# Nanobody replacements against a DUF507 domain-containing protein

A phenylalanine, set in a helical stretch rich in leucine and isoleucine, marks the site where a nanobody meets its target, a DUF507 domain-containing protein from Candidatus Moranbacteria. The sequence used may be one domain of that protein.

Target: MKQADIKKSLLEELGLSGIPKEKQEQLVVKMTEVLLKRIFLETVNKLDEKNREEYAKMIENNPTPEELDEFLSSRINNYDEMINTIIENFKEEMKKKTENVN

Starting nanobody: QVQLVESGGGLVQAGGSLRLSCAVSGRTYSAYPDGWFRQAPGKEREFVATIKRSDGSTLYADSVKGRFTISRDTAKNMVFLQMNSLKIEDTALYYCAVERLIIDMVRGTLSYEDYWGQGTQVTVSS

Predicted starting complex, target first:
Amino acid sequence: MKQADIKKSLLEELGLSGIPKEKQEQLVVKMTEVLLKRIFLETVNKLDEKNREEYAKMIENNPTPEELDEFLSSRINNYDEMINTIIENFKEEMKKKTENVN
Amino acid sequence: QVQLVESGGGLVQAGGSLRLSCAVSGRTYSAYPDGWFRQAPGKEREFVATIKRSDGSTLYADSVKGRFTISRDTAKNMVFLQMNSLKIEDTALYYCAVERLIIDMVRGTLSYEDYWGQGTQVTVSS
């Protein structure tokens, strides 16, 4: 089902949708890499040893994003809040960088 | 697992008012409703209003500007659509939408997927 264009991009939320398209694409790739690394590190930090082993096995089996989400949300208390905190902290860091760079 | 609950629809005479509400239930990260759409019989779903998460700025379809107001209560994960001066052509099934972040660690991607409720019917009579 095709939805109308209300989908928000990270670039738009940070006020960066006006930069050249090539730069937008490069920035999205870099921001995605940083966010995924932060999510991974905090996920591992919140999982105990047994759940880390199960997570590693799951990843080896090429799971869907939904399967990963269901596993992690069931094993990490307040998983949704963890994700939101990581995203919001990243946004704040990006805002500070754009304010402080000449 | 994200469920959207729309309410506030009904039958109203032209010139009247309705207030639609939308709440998200279930899993809630990055998930409060941020847009309203509508679909009249035999037509494609169309944009009505949106409110940005970052700064609260709003955008409206030309057909509803000055008559409809979108607002939200982020603490309660709710979005509202105040509809004034209703016209017969506003008759439609109204949907709210929320973005859900899809995290794919295996493929190295982050993307947003939109979720929709079942809708609430607004019928405007002459």
């Amino acid at each position: 089902m095709k939805q109308a264009d209300i989908k928000k991009s990270l670039l738009e939320e940070l006020g960066l949708s006006g930069i050249p398209k090539e730069k937008q694409e490069q920035l999205v790739v870099k921001m995605t890499e940083v966010l995924l690394k932060r999510i991974f590190l905090e996920t591992v930090n919140k999982l105990d040893e047994k759940n880390r082993e199960e997570y590693a096995k799951m990843i080896e089996n090429n799971p869907t994003p939904e399967e990963l989400d269901e596993f992690l949300s069931s094993r990490i208390n307040n998983y949704d809040e963890m994700i939101n905190t990581i995203i919001e902290n990243f946004k704040e860091e990006m805002k500070k960088k754009t304010e402080n760079v000449n | 697992q994200v469920q959207l609950v729309e309410s506030g629809g009904g039958l109203v005479q032209a010139g009247g008012s309705l207030r639609l509400s939308c709440a998200v239930s279930g899993r809630t990260y990055s998930a409060y409703p941020d847009g309203w759409f509508r679909q009249a019989p035999g037509k494609e779903r169309e944009f009505v209003a949106t409110i940005k998460r970052s700064d609260g700025s709003t955008l409206y379809a030309d057909s509803v500007k000055g008559r409809f107001t979108i607002s939200r209560d982020t603490a309660k994960n709710m979005v509202f659509l105040q509809m004034n001066s209703l016209k017969i052509e506003d008759t439609a099934l109204y949907y709210c939408a929320v973005e859900r972040l899809i995290i794919d660690m295996v493929r190295g991607t982050l993307s947003y997927e939109d979720y929709w409720g079942q809708g609430t019917q607004v019928t405007v009579s002459s």

Nothing here is measured in a laboratory: every structure is computed, and each effect is judged from the predicted interface. Numbering runs sequentially along each chain, without an antibody scheme, and residues belong to the nanobody unless marked as the target's.

At the start, the CDR3 loop covers the nonpolar helical surface, with Met105 against target Phe40, while Arg27 in CDR1 pairs with target Asp69 and Asp80. Each trial modifies, and is compared with, the best design so far, called the template.

## Trial 1: E113L

E113L in CDR3 leaves predicted binding about the same. Glu113 has no steady contact, whereas leucine rests against target Glu66. The pose shifts, giving Arg100 a salt bridge to target Asp80 but breaking those of Arg27. Gains and losses may cancel, and the template stands.

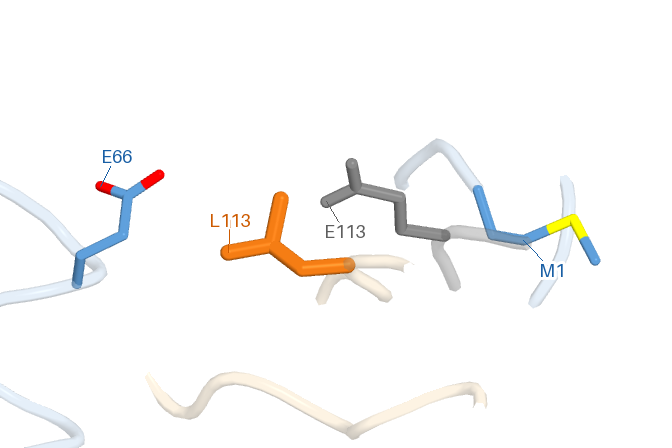
E113L beside target Met1 and Glu66, with the old side chain gray, the new one orange and target residues blue. Here and below, any dashes link polar atoms that lie close in one sampled model; the discussion ignores those that don't recur across predictions.

## Trial 2: I103L

I103L in CDR3 is predicted to impair binding. Ile103 packs against target Ile83, but with leucine the nanobody cannot be placed reliably. The two side chains are isomers, so the position of the branch may matter to the fit. Isoleucine stays.

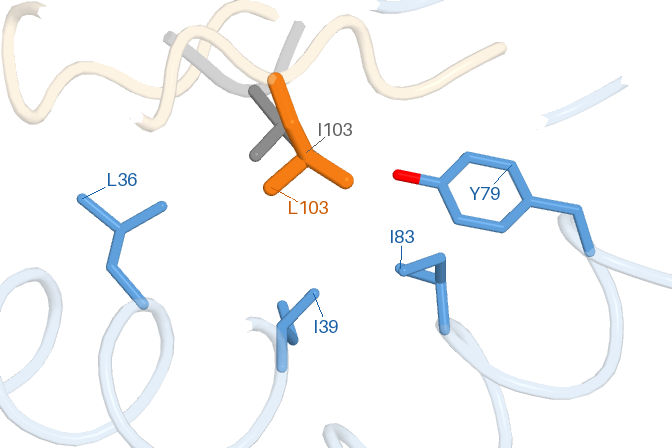
I103L with target Leu36, Ile39, Tyr79 and Ile83.

## Trial 3: Y32G

Y32G in CDR1 is predicted to improve binding, and this design becomes the template. Neither tyrosine nor glycine touches the target steadily, so contacts do not explain the gain. Removing the ring may let the loop settle differently.

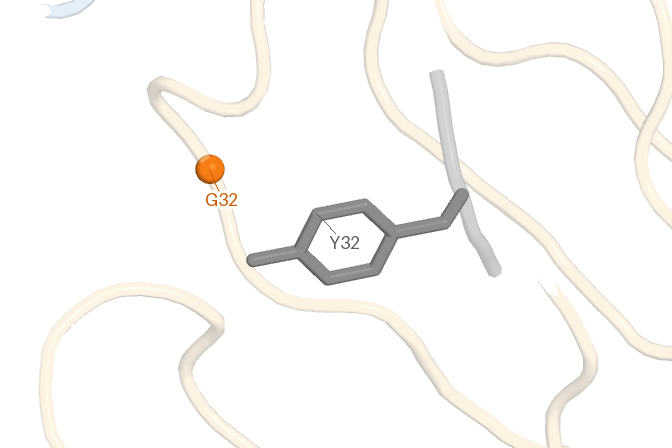
Y32G, with the old binder laid onto the new pose and no target residue near enough to draw.

## Trial 4: M105V + Y112W

This CDR3 pair makes little difference to predicted binding. Met105 lies against target Leu36 and Phe40, whereas the shorter valine only grazes Leu36, Tyr55 and Leu68 of the target. Position 112 exchanges packing on target Ile6 for packing and a backbone hydrogen bond with target Lys7. One replacement may offset the other, and neither is kept.

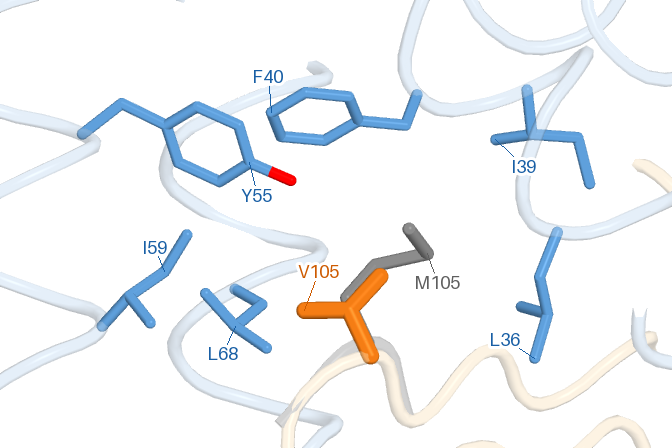
M105V among target Leu36, Ile39, Phe40, Tyr55, Ile59 and Leu68.

## Trial 5: V106G

V106G in CDR3 is predicted to impair binding severely. Valine sits against target Pro63, and with glycine no dependable pose emerges. Glycine removes nonpolar surface and loosens the backbone, either of which could unseat the loop. The template is retained.

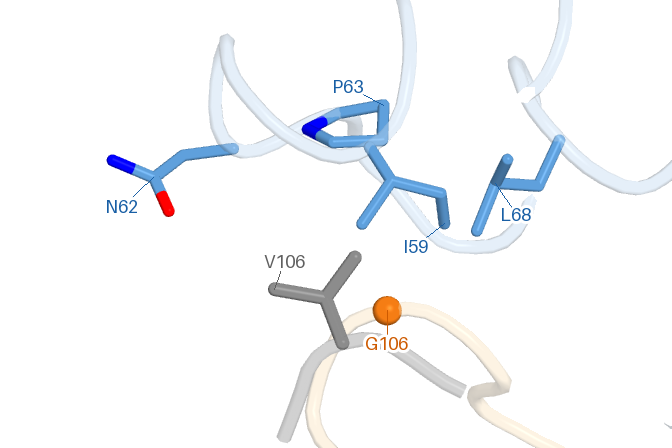
V106G near target Ile59, Asn62, Pro63 and Leu68.

## Trial 6: Y29R + I103V

With Y29R in CDR1 and I103V in CDR3, predicted binding is essentially unchanged. Tyr29 hydrogen-bonds to target Asp69 and packs on target Asp80 and Ile83, while arginine merely brushes target Ser73 and Ser74. Position 103 moves from target Ile83 to Ile39. In the shifted pose Arg27 loses its salt bridges, but Arg100 reaches target Asp80 and Leu101 gains packing, perhaps in compensation. The pair is not adopted.

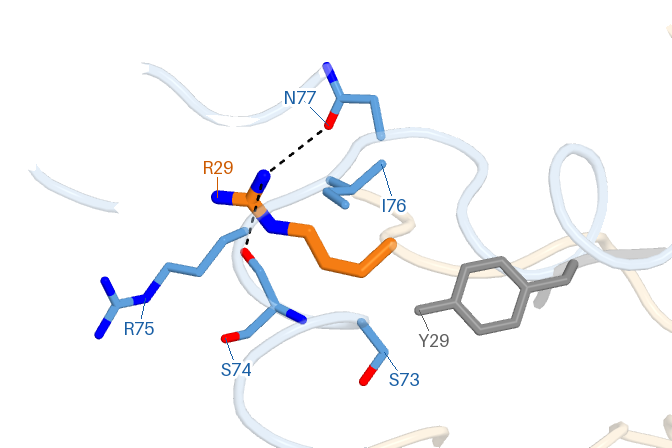
Y29R near target Ser73, Ser74, Arg75, Ile76 and Asn77, with the old binder laid onto the new pose.

## Trial 7: D104P + T109S

Together, these CDR3 replacements are predicted to impair binding greatly, and both are discarded. Asp104 rests on target Pro65 and Thr109 lightly touches target Leu36, but the variant has no trustworthy pose. Proline's restricted backbone could distort the loop, although its effect cannot be separated from that of serine.

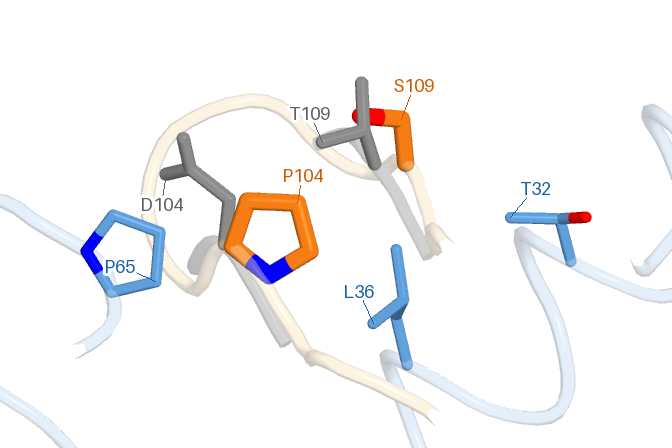
D104P and T109S with target Thr32, Leu36 and Pro65.

## Trial 8: P33S + Y112M

P33S in CDR1 with Y112M in CDR3 is predicted to improve binding greatly, giving a new template. Position 33 has no steady contact before or after. Tyr112 packs on target Ile6, whereas flexible methionine lies against target Ser9 and Leu10. CDR1 also engages further: Ser30 hydrogen-bonds to target Asn84, and Ala31 meets target Glu13. Removing proline may free that loop, but the credit belongs to the pair.

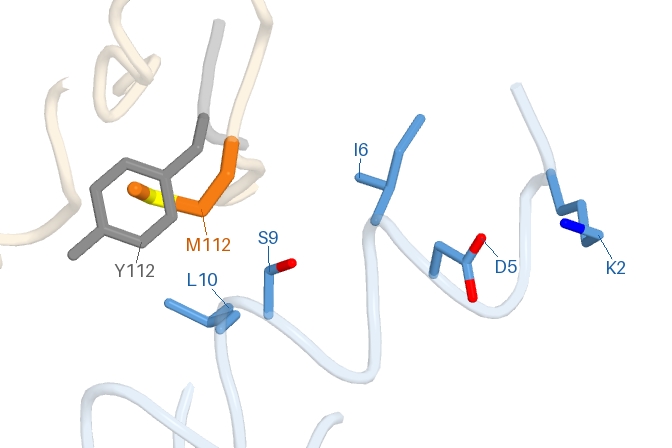
Y112M beside target Lys2, Asp5, Ile6, Ser9 and Leu10.

## Trial 9: R27L + I103Q

A large loss of predicted binding follows R27L + I103Q, so the template stands. Leucine cannot reproduce the hydrogen bond from Arg27 to target Ser73 or its salt bridge to target Asp80. Gln103 still touches target Ile39 and hydrogen-bonds to target Tyr79, but leaves target Ile83. The pose shifts, and Tyr29 loses contacts. Both the missing charge and an amide in nonpolar surroundings may contribute.

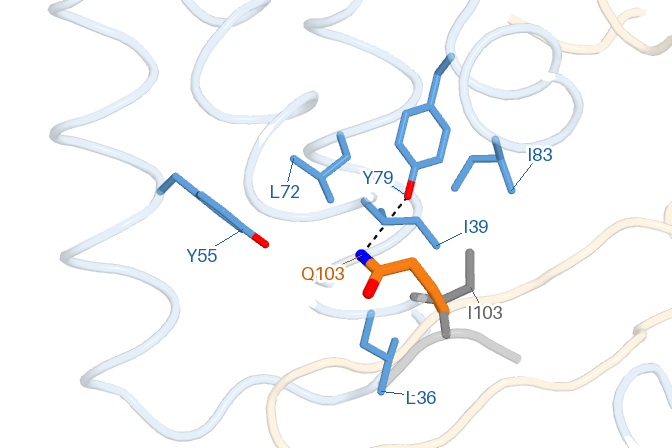
I103Q among target Leu36, Ile39, Tyr55, Leu72, Tyr79 and Ile83.

## Trial 10: S30N + M112R

S30N + M112R is predicted to impair binding and is set aside. Asn30 keeps the backbone hydrogen bond to target Asn84 but lacks the one made by serine's side chain. Arg112 touches target Ile6 and hydrogen-bonds to target Ser9, giving up methionine's packing on target Leu10. Ala31 also leaves target Glu13. The new polar contact apparently does not repay these losses.

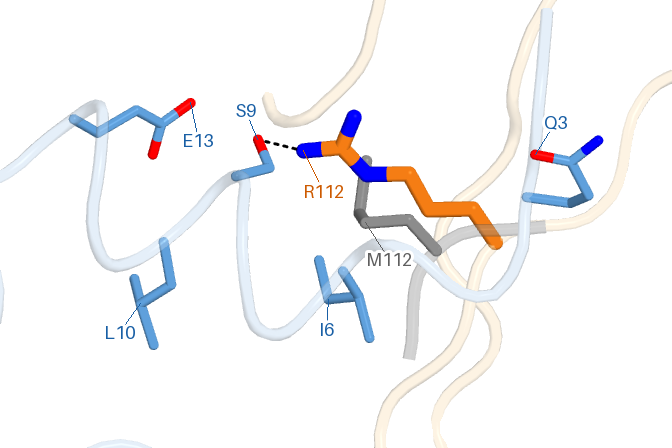
M112R with target Gln3, Ile6, Ser9, Leu10 and Glu13.

## Trial 11: L101W

L101W in CDR3 is predicted to impair binding sharply. Leucine only skims target Leu10, Ile83 and Ile87, while tryptophan packs against target Ile6 and Ile87. However, the pose shifts and Ala31 loses target Glu13, suggesting that the large ring fits only by displacing the nanobody. Leucine stays.

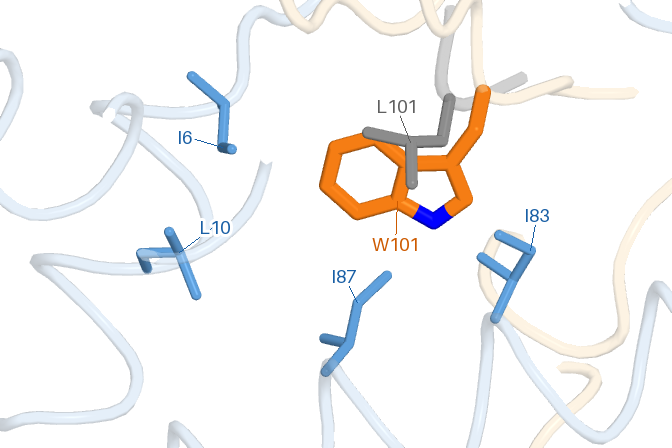
L101W among target Ile6, Leu10, Ile83 and Ile87.

## Trial 12: R27N + I103V

Predicted binding falls steeply with R27N + I103V, and the pair is dropped. Asn27 makes a backbone hydrogen bond with target Asp80 but cannot form a salt bridge. Val103 keeps target Ile39 and loses target Ile83, while the shifted pose carries Tyr29 toward target Ile6 and Ile87. Valine was tolerated in trial 6, which casts suspicion on the loss of arginine, though the template and accompanying replacement differed there.

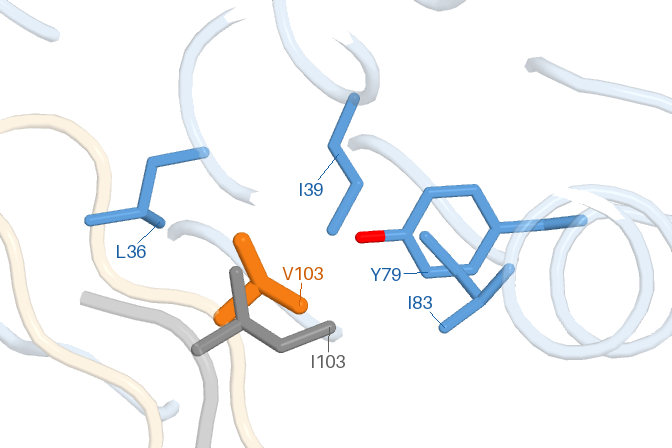
I103V with target Leu36, Ile39, Tyr79 and Ile83.

## Trial 13: T109D + L110P

These neighbouring CDR3 replacements are predicted to impair binding severely and are not kept. Leu110 packs on target Thr32, Leu35 and Leu36, with Thr109 at the edge of that patch. The variant yields no reliable pose. A charge beside nonpolar surface and a proline in the loop are both plausible causes.

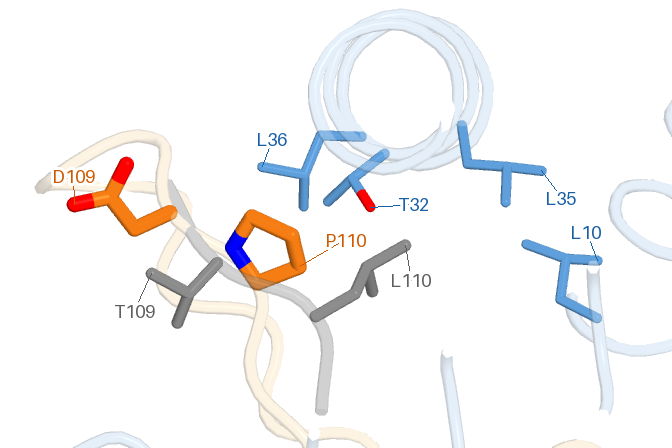
T109D and L110P near target Leu10, Thr32, Leu35 and Leu36.

## Trial 14: A31L + V106L

A31L + V106L is predicted to improve binding, and both enter the template. Ala31 touches only target Glu13, whereas leucine also reaches target Ser9 and Leu10. Position 106 keeps target Pro63 and trades target Ile59 for Asn62, while Met105 gains target Thr43 and loses target Leu36. Longer nonpolar side chains may fill the interface better, though neither replacement is tested alone.

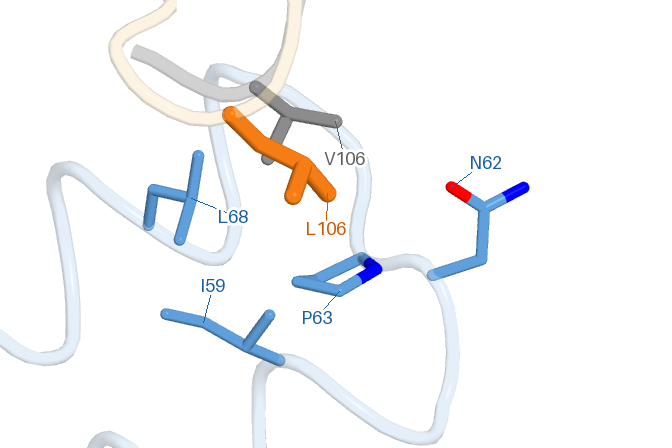
V106L beside target Ile59, Asn62, Pro63 and Leu68.

## Trial 15: R27Y + R100H

R27Y + R100H is predicted to impair binding. Arg27 and CDR3's Arg100 both form salt bridges with target Asp69. Tyr27 instead packs on target Asp80, Glu81 and Asn84, and His100 makes no steady contact. Tyr29 also loses its hydrogen bond to target Asp69. This acidic patch probably favors positive partners, and both arginines stay.

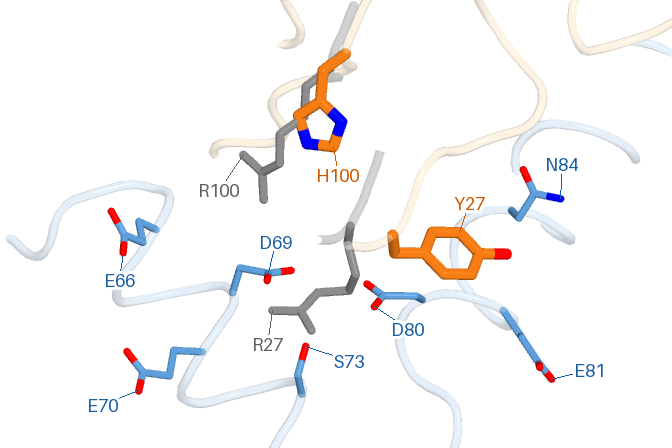
R27Y and R100H with target Glu66, Asp69, Glu70, Ser73, Asp80, Glu81 and Asn84.

## Trial 16: Y29R + L106M

The predicted effect of Y29R + L106M is to impair binding, so the template is unchanged. Arg29 replaces tyrosine's contacts at target Asp69 and Asp80 with salt bridges and still touches target Ile83. Met106 keeps target Pro63 but trades target Asn62 for Ile59. Nearby, Met105 loses target Ile39 and Thr43, and Arg107 loses its hydrogen bond to the backbone of target Pro63. Loosening of CDR3 may outweigh the added charge pairing.

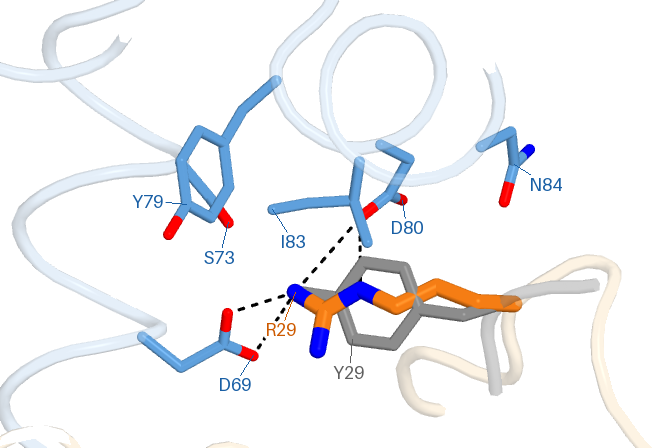
Y29R with target Asp69, Ser73, Tyr79, Asp80, Ile83 and Asn84.

## The resulting design

The best design is that of trial 14, carrying A31L + Y32G + P33S + V106L + Y112M. Its interface is modelled with confidence, and it is predicted to bind far better than the starting nanobody.

Sequence: QVQLVESGGGLVQAGGSLRLSCAVSGRTYSLGSDGWFRQAPGKEREFVATIKRSDGSTLYADSVKGRFTISRDTAKNMVFLQMNSLKIEDTALYYCAVERLIIDMLRGTLSMEDYWGQGTQVTVSS

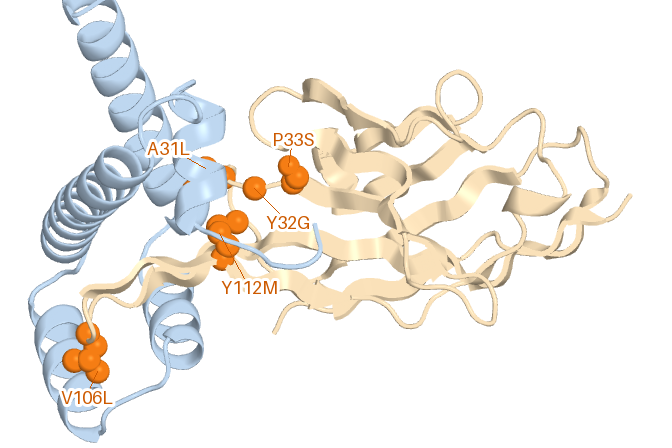
The whole final complex, with the target pale blue, the nanobody pale orange and side chains that differ from the start as orange spheres.

## What this target wants from a binder

The predictions favor nonpolar CDR3 side chains against the helices: Ile103 on target Ile39 and Ile83, Met105 on target Ile39, Phe40 and Thr43, and Leu110 on target Thr32, Leu35 and Leu36. Near target Asn62 and Pro63, they favor an aliphatic residue at 106, beside the hydrogen-bonding Arg107.

The acidic patch at target Asp69 and Asp80 appears to suit Arg27, Arg100 and Tyr29, with Ser30 hydrogen-bonding to target Asn84. The target's N-terminal region accommodates Leu31, on Ser9, Leu10 and Glu13, and Met112, which ends up on Ala4, Asp5 and Ile6. Small residues at 32 and 33 accompany predicted gains without steady contacts of their own.

The predictions argue against tryptophan at 101, leucine at 103 and glycine at 106. On evidence from paired replacements only, they also discourage removing Arg27 or placing proline at 104 or 110. A new contact seems worthwhile chiefly when the existing ones survive it.